The target is an acyl-CoA thioester hydrolase from Actinomycetes.

Target sequence: MSEAAQPSPGQGPAAGPVRVAVQVRFSDVDVFGHVNNAAYLRYLEDARFASFEAAGLCADGTVLPRVLVMARQEIEYLRPLLPRCGFVAGPAGISGVAVDTWVLRVGRSSVDLGHEVLDPAAGVVYARSRSRMVCVDRATGQPQPLDGEHRAQLLRHLGEDVPLRPWE

Starting minibinder sequence: GRPREYRLHVMDAAVDPDDESAPSMDMFLEVDPEGRIRVRLDFQNPATPELMEAFLELIILFEAGRVDRSMVVLGDRVRKERLS

The two are predicted to dock like this:
Amino acid sequence: MSEAAQPSPGQGPAAGPVRVAVQVRFSDVDVFGHVNNAAYLRYLEDARFASFEAAGLCADGTVLPRVLVMARQEIEYLRPLLPRCGFVAGPAGISGVAVDTWVLRVGRSSVDLGHEVLDPAAGVVYARSRSRMVCVDRATGQPQPLDGEHRAQLLRHLGEDVPLRPWE
Amino acid sequence: GRPREYRLHVMDAAVDPDDESAPSMDMFLEVDPEGRIRVRLDFQNPATPELMEAFLELIILFEAGRVDRSMVVLGDRVRKERLS
Repeated sequence: MSEAAQPSPGQGPAAGPVRVAVQVRFSDVDVFGHVNNAAYLRYLEDARFASFEAAGLCADGTVLPRVLVMARQEIEYLRPLLPRCGFVAGPAGISGVAVDTWVLRVGRSSVDLGHEVLDPAAGVVYARSRSRMVCVDRATGQPQPLDGEHRAQLLRHLGEDVPLRPWE
Repeated sequence: GRPREYRLHVMDAAVDPDDESAPSMDMFLEVDPEGRIRVRLDFQNPATPELMEAFLELIILFEAGRVDRSMVVLGDRVRKERLS
């Protein structure tokens, strides 16, 4: 049994990935009997917003999620997500499927996020994703720098890169 | 075996194609020898519901074997173009 070091107050260790339960609906299942590939984008988007809120970045509702736009989305679909893989119908259900979200890099005006869509109990990863978000001025759409407080909060969730094959 | 690769330029059909600020994306698809899919979406402007719908339609067409290596989405829904 290994023992992990405890963080100091006010300067804890990296917070790690934020895990968000996925609500898979029956309507997400395509004619081939699997969750359709486009539905994964909704799971990732929902997890992204919930992760920002859990990290305290959305306290006033006007901060990162409202000024961040998607510049790039990469997804590798590793296994089909079947209707019976921990699905729970209805709005209050408990799903065996989750999305882990963490930070890969924080640039001047951009954030790269890593994601895994997984069943943690079964140890199955259904998909991996990398997202690039750019902070923009709402009025002009032009890139603008992340402020230092938001940068610091994002870096608390810094983690290893997602093992995606590079594009050529 | 080598992966099969597809590159598509997708534009919102309701927007003036000469408008450089029009929502558009480049969609890259790859199928490895085991049949696994990976996708990269590069957005030129913020993603719109129309671009997301186009992504869904293209994936369905791809799985049905109806997507060429290069395909431009113009006008009414998805328009197949042979670029090679």

All structures and binding effects described here are predicted by computation, and none has been measured.

## Mutant 1: position 30

The starting design is the first template, and this mutant changes its glutamate 30 to tyrosine. Glu30, on the binder's second strand, forms a salt bridge with target Arg165 and rests against target Trp167. In this model, the mutation appears to leave the binder worse at binding the target.

Tyr30 keeps the tryptophan contact but has no charge to pair with the arginine. That loss is the likely cost, even though binder Asp32 takes up a salt bridge with target Arg165.

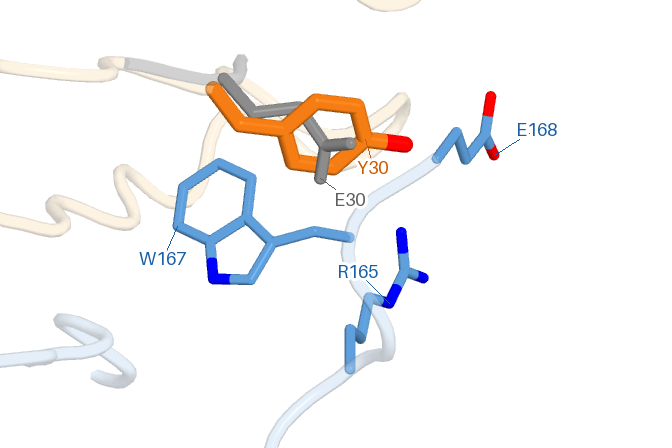
Glutamate 30 to tyrosine, with the old side chain in gray, the new one in orange, and target Arg165, Trp167 and Glu168 in blue. Here and below, any dashes link polar atoms that lie close in one sampled model; the text follows the consensus of the predictions, so the two can differ.

## Mutant 2: position 36

The mutation is arginine 36 to histidine, on the third strand, where the arginine only grazes target Tyr77 and Leu78. Basically, it moves predicted binding neither up nor down.

His36 makes the same glancing contacts, so there is probably little to lose here. The template stays as it is.

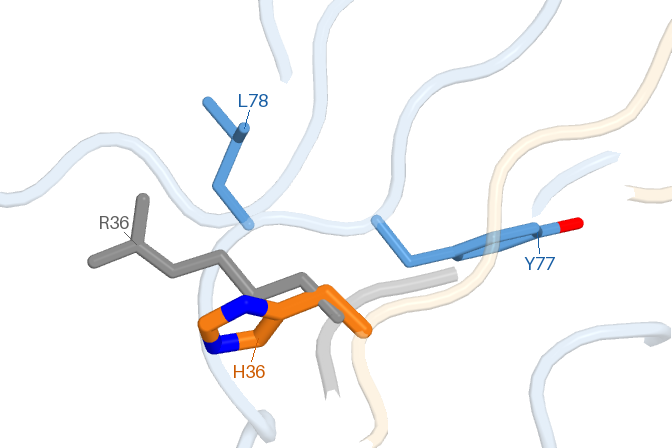
Arginine 36 to histidine, beside target Tyr77 and Leu78.

## Mutant 3: positions 30 and 37

This mutant combines glutamate 30 to lysine with isoleucine 37 to histidine. Glu30 contacts target Arg165 and Trp167, while Ile37, on the third strand, lies against target Tyr77 and shares a backbone hydrogen bond with it. The pair appears to impair predicted binding to the target.

Lys30 loses the salt bridge, and His37 keeps only the backbone bond. Binder Arg38 gives up its hydrogen bond to target Pro166 and pairs with target Glu74. A positive charge in place of the arginine's acidic partner plausibly hurts, although the mutations are not tested separately.

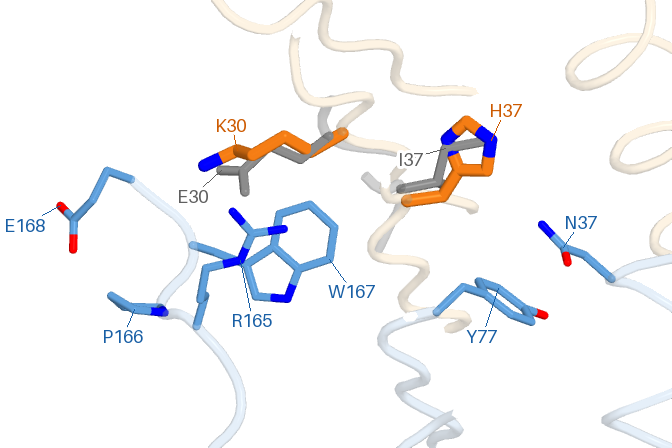
Isoleucine 37 to histidine and glutamate 30 to lysine, with target Asn37, Tyr77, Arg165 and Trp167.

## Mutant 4: positions 40 and 56

Here arginine 40 to tryptophan accompanies leucine 56 to histidine. Arg40, on the third strand, touches target Glu74, Trp167 and the like-charged Arg72. Leu56, on the first helix, touches target Ala38. When introduced into this binder, the mutations are predicted to impair binding.

Trp40 keeps the same neighbours without the charge repulsion, and His56 reaches target Leu41 as well as Ala38. The contacts do not explain the decline, though a polar histidine may suit this nonpolar patch poorly.

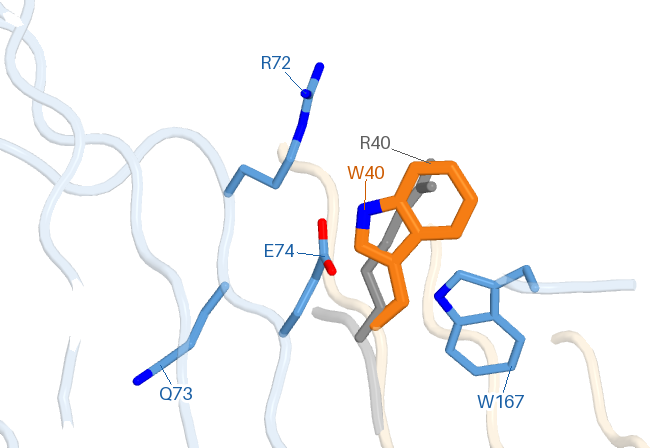
Arginine 40 to tryptophan, among target Arg72, Gln73, Glu74 and Trp167.

## Mutant 5: position 37

Changing isoleucine 37 to serine puts a small polar residue where the template leans on target Tyr77. In this model, the binder appears no better or worse at binding the target.

Ser37 loses the side-chain contact but retains the backbone hydrogen bond, which may matter more. New contacts from binder Arg36, Val39 and Leu56 to target Leu78, Ile75 and Leu41, respectively, may also compensate.

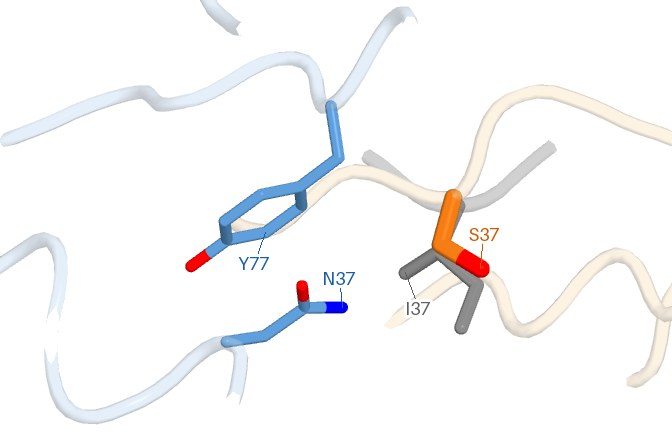
Isoleucine 37 to serine, near target Asn37 and Tyr77.

## Mutant 6: positions 37 and 55

The mutations are isoleucine 37 to leucine and phenylalanine 55 to alanine. Ile37 touches target Tyr77, and Phe55, on the first helix, sits against the target's helical Ala38 and Leu41. Basically, the pair pushes predicted binding sharply upward, and this mutant becomes the template.

Leu37 keeps both the side-chain and backbone contacts with target Tyr77, while Ala55 only brushes target Leu41. Binder Leu56 now meets target Leu41, binder Ile59 meets target Ala38, and binder Ala47 meets target Met70. Removing the bulky ring may let the helix settle more closely, but neither mutation can be credited alone.

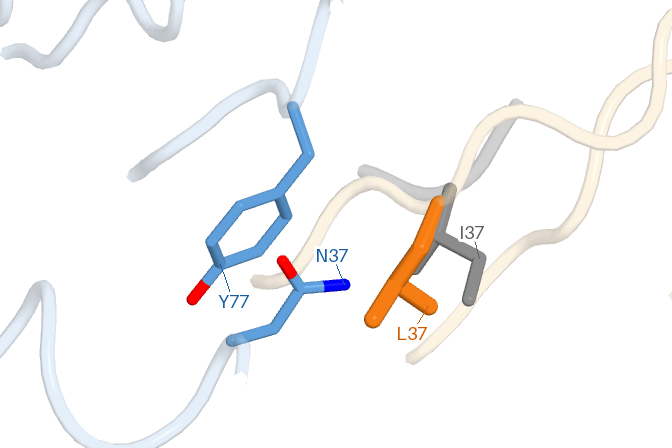
Isoleucine 37 to leucine, near target Asn37 and Tyr77.

## Mutant 7: positions 39 and 52

This mutant carries valine 39 to leucine and methionine 52 to tyrosine. Val39, on the third strand, shares a backbone hydrogen bond with target Ile75, and the helical Met52 just reaches target Gln73. Together they appear to have no effect on predicted binding.

Leu39 adds nonpolar contacts with target Leu41 and Ile75. Tyr52 touches target Met70 and hydrogen-bonds to the backbone of target Leu41, while binder Glu53 pairs with target Arg42. Why the added contacts bring no gain is unclear, and neither mutation is kept.

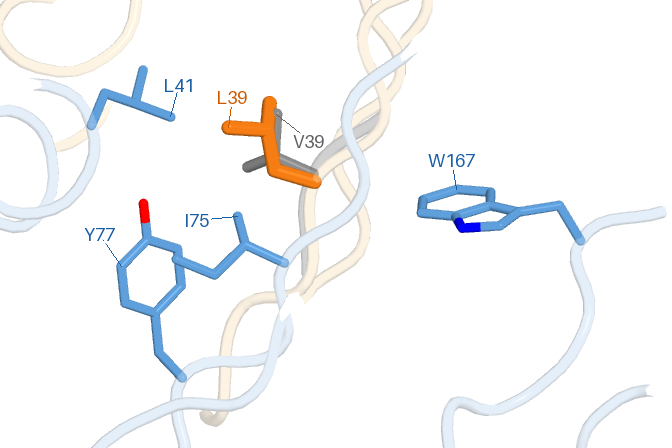
Valine 39 to leucine, with target Leu41, Ile75, Tyr77 and Trp167.

## Mutant 8: positions 5 and 56

Glutamate 5 to arginine is paired with leucine 56 to glutamate. Glu5, on the first strand, skims target Glu168, while Leu56 rests on target Ala38 and Leu41. When introduced into the template, the pair leaves predicted binding essentially unchanged.

Arg5 hydrogen-bonds to the backbone of target Trp167, and Glu56 holds on to target Leu41 but loses Ala38. A small gain and a small loss may cancel.

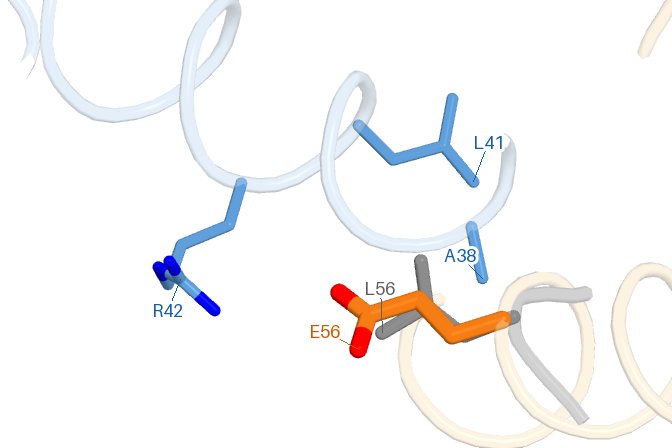
Leucine 56 to glutamate, facing target Ala38, Leu41 and Arg42.

## Mutant 9: positions 29 and 68

The mutations are leucine 29 to phenylalanine, on the second strand, and aspartate 68 to proline, in a loop. Leu29 has only marginal contact with target Trp167, and Asp68 has no consistent target partner. In this model, the binder appears to bind about as well as before.

Neither new residue engages the target steadily, which probably explains the indifference.

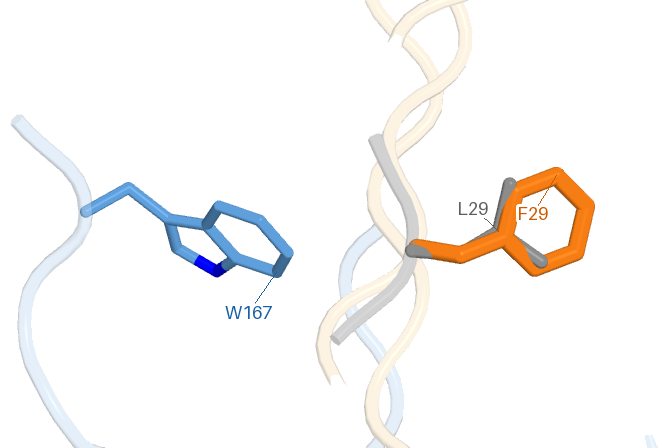
Leucine 29 to phenylalanine, with target Trp167.

## Mutant 10: position 76

This mutant changes aspartate 76 to glutamine on the binder's fifth strand, where the aspartate makes no lasting contact with the target. Basically, the mutation pushes predicted binding upward, and it joins the template.

Gln76 makes no lasting contact either. Elsewhere, binder Leu37 gains contact with target Asn37 and binder Val39 settles against target Ile75, while binder Ala47 leaves target Met70. The effect is presumably indirect, and the contacts do not show how it arises.

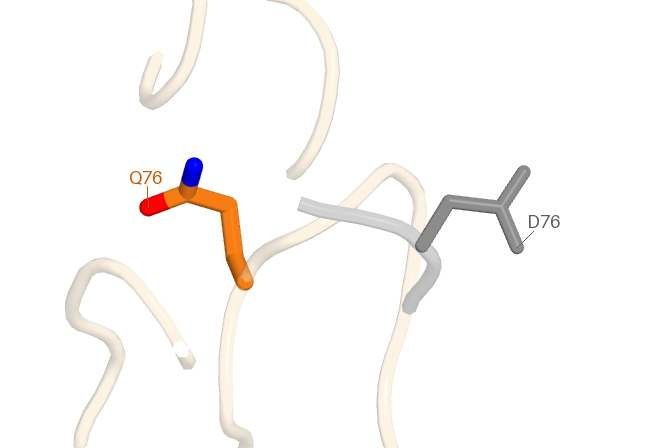
Aspartate 76 to glutamine, with the old binder overlaid on the new pose and no target residue near enough to draw.

## Mutant 11: positions 30 and 41

Here glutamate 30 to aspartate comes with leucine 41 to lysine. Glu30 pairs with target Arg165 and touches Trp167, and binder Leu41, on the third strand, shares a backbone hydrogen bond with target Gln73. The combination appears to impair predicted binding severely.

Asp30 scarcely reaches either partner, and the salt bridge disappears. Lys41 keeps the backbone bond and adds packing and another hydrogen bond to target Gln73. Aspartate probably has a suitable charge on too short a side chain, though the lysine may share the blame.

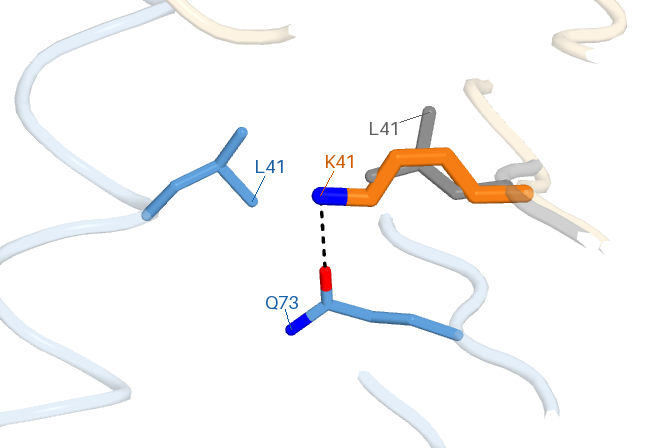
Binder leucine 41 to lysine, with target Leu41 and Gln73.

## Mutant 12: positions 37 and 42

This mutant returns leucine 37 to isoleucine and changes aspartate 42 to tyrosine. Leu37 touches target Asn37 and Tyr77, and Asp42, further along the same strand, forms a salt bridge with target Arg72. When introduced into this binder, the mutations greatly weaken modelled binding.

Tyr42 lies against the arginine without balancing its charge, and Ile37 loses target Asn37. Binder Phe28 and Arg38 both come away from target Trp167, and Arg38 loses its bond to target Pro166. The missing salt bridge and the looser hold on this target loop are likely causes, although the share of each mutation is unknown.

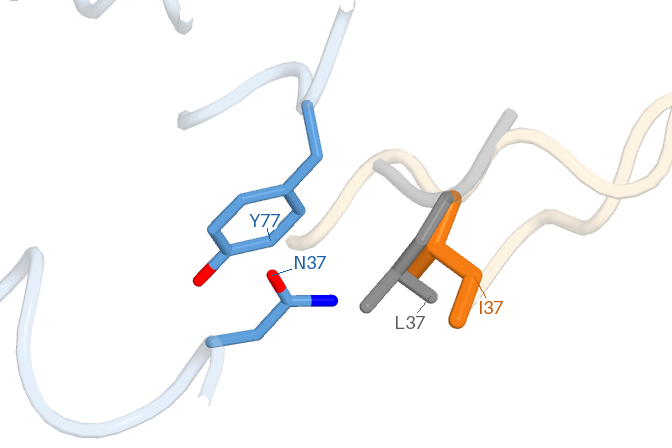
Leucine 37 to isoleucine, near target Asn37 and Tyr77.

## Mutant 13: position 28

Changing phenylalanine 28 to tyrosine adds a hydroxyl to a second-strand ring that rests on target Trp167. In this model, the mutation appears to leave binding no stronger or weaker.

Tyr28 makes the same contact, so the hydroxyl seems to be tolerated without contributing.

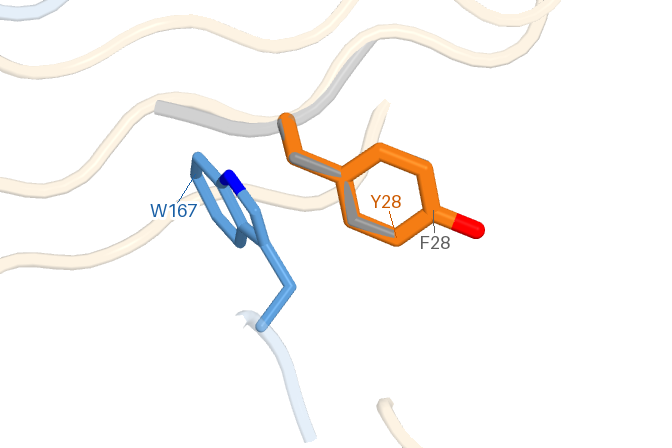
Phenylalanine 28 to tyrosine, beside target Trp167.

## Mutant 14: position 37

The mutation is leucine 37 to tyrosine, replacing a side chain that touches target Asn37 and Tyr77. Basically, predicted binding stays where it is.

Tyr37 preserves both contacts and the backbone hydrogen bond, suggesting that the site has room for a ring but no need of one. Binder Arg38 gains a salt bridge with target Glu76, while binder Val39 loses its packing against target Ile75.

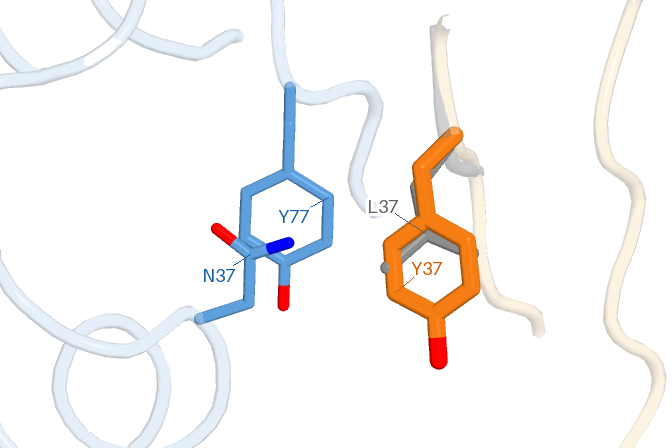
Leucine 37 to tyrosine, near target Asn37 and Tyr77.

## Mutant 15: positions 28 and 37

This mutant combines phenylalanine 28 to valine with leucine 37 to glycine. Phe28 sits against target Trp167, and Leu37 against target Asn37 and Tyr77. The pair appears to have no effect on computed binding.

Val28 still reaches the tryptophan, and Gly37 keeps the backbone hydrogen bond despite having no side chain. This again suggests that the backbone does much of the work at position 37.

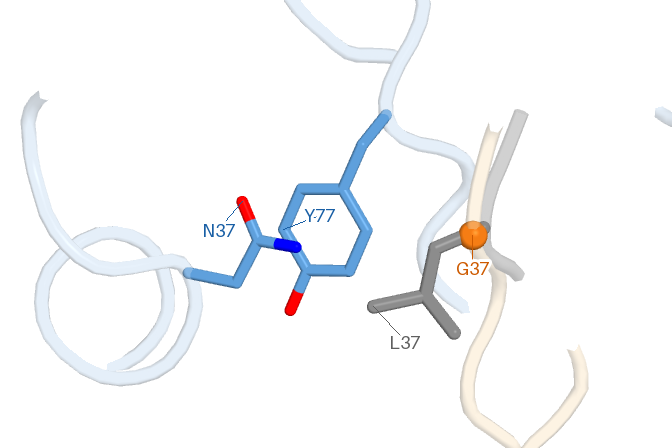
Leucine 37 to glycine, near target Asn37 and Tyr77.

## Mutant 16: position 56

Changing leucine 56 to alanine shortens a helix side chain that touches target Ala38, Leu41 and Arg42. When introduced into the template, it has no appreciable effect on predicted binding.

Ala56 only grazes target Ala38 and Leu41. Neighbouring residues of the binder's helix may be enough to hold it in place.

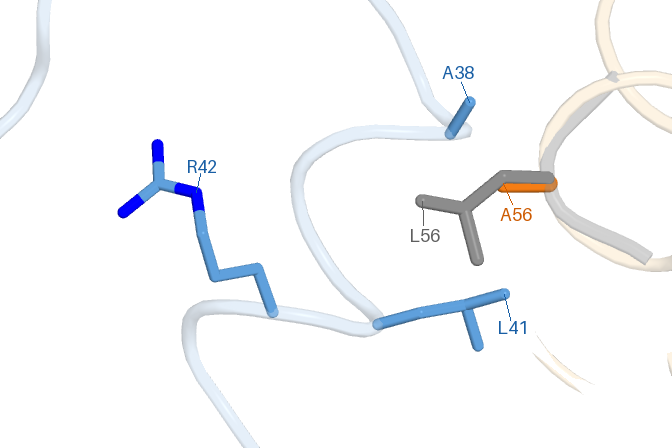
Leucine 56 to alanine, facing target Ala38, Leu41 and Arg42.

## The best design and what the target favors

Mutant 10 is the best design overall and is predicted to bind far better than the start. It carries isoleucine 37 to leucine, phenylalanine 55 to alanine and aspartate 76 to glutamine.

Final sequence: GRPREYRLHVMDAAVDPDDESAPSMDMFLEVDPEGRLRVRLDFQNPATPELMEAALELIILFEAGRVDRSMVVLGQRVRKERLS

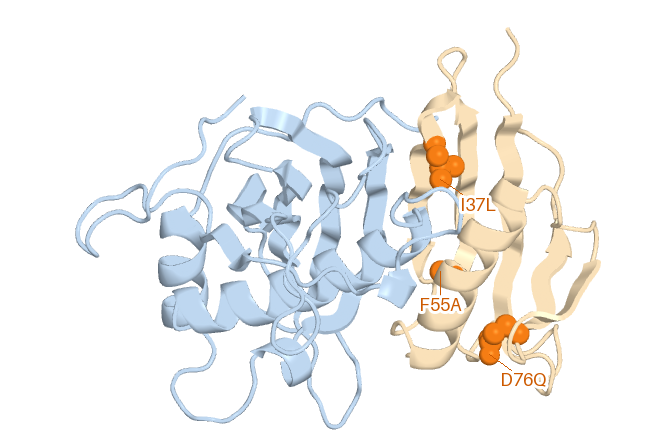
The final complex, with the target in pale blue, the binder in pale orange and the side chains that differ from the start as orange spheres.

The predictions favor a binder that pairs a strand with the target's own. Binder positions 37, 39, 41 and 43 make backbone hydrogen bonds to target Tyr77, Ile75, Gln73 and Ala71, respectively. All are hydrophobic in the final design, although position 37 tolerates residues as different as glycine and tyrosine.

They also favor glutamate at binder position 30 for target Arg165, and aspartate at 42 for target Arg72. Every mutant that replaces either is predicted to bind worse, though only position 30 is tested alone. Binder Phe28, Glu30, Arg38 and Arg40 gather around target Trp167, and tyrosine or valine also serves at 28.

Against the target's helix, binder Leu56, Ile59 and Ile60 supply nonpolar contacts, with Leu56 dispensable, and binder Glu63 hydrogen-bonds to target Asn37. The preferred combination has a small alanine at 55 together with leucine at 37, plus glutamine at 76 away from the interface. The predictions argue against shortening, neutralizing or reversing the acid at 30, against giving up the salt bridge at 42, and against combining tryptophan at 40 with histidine at 56.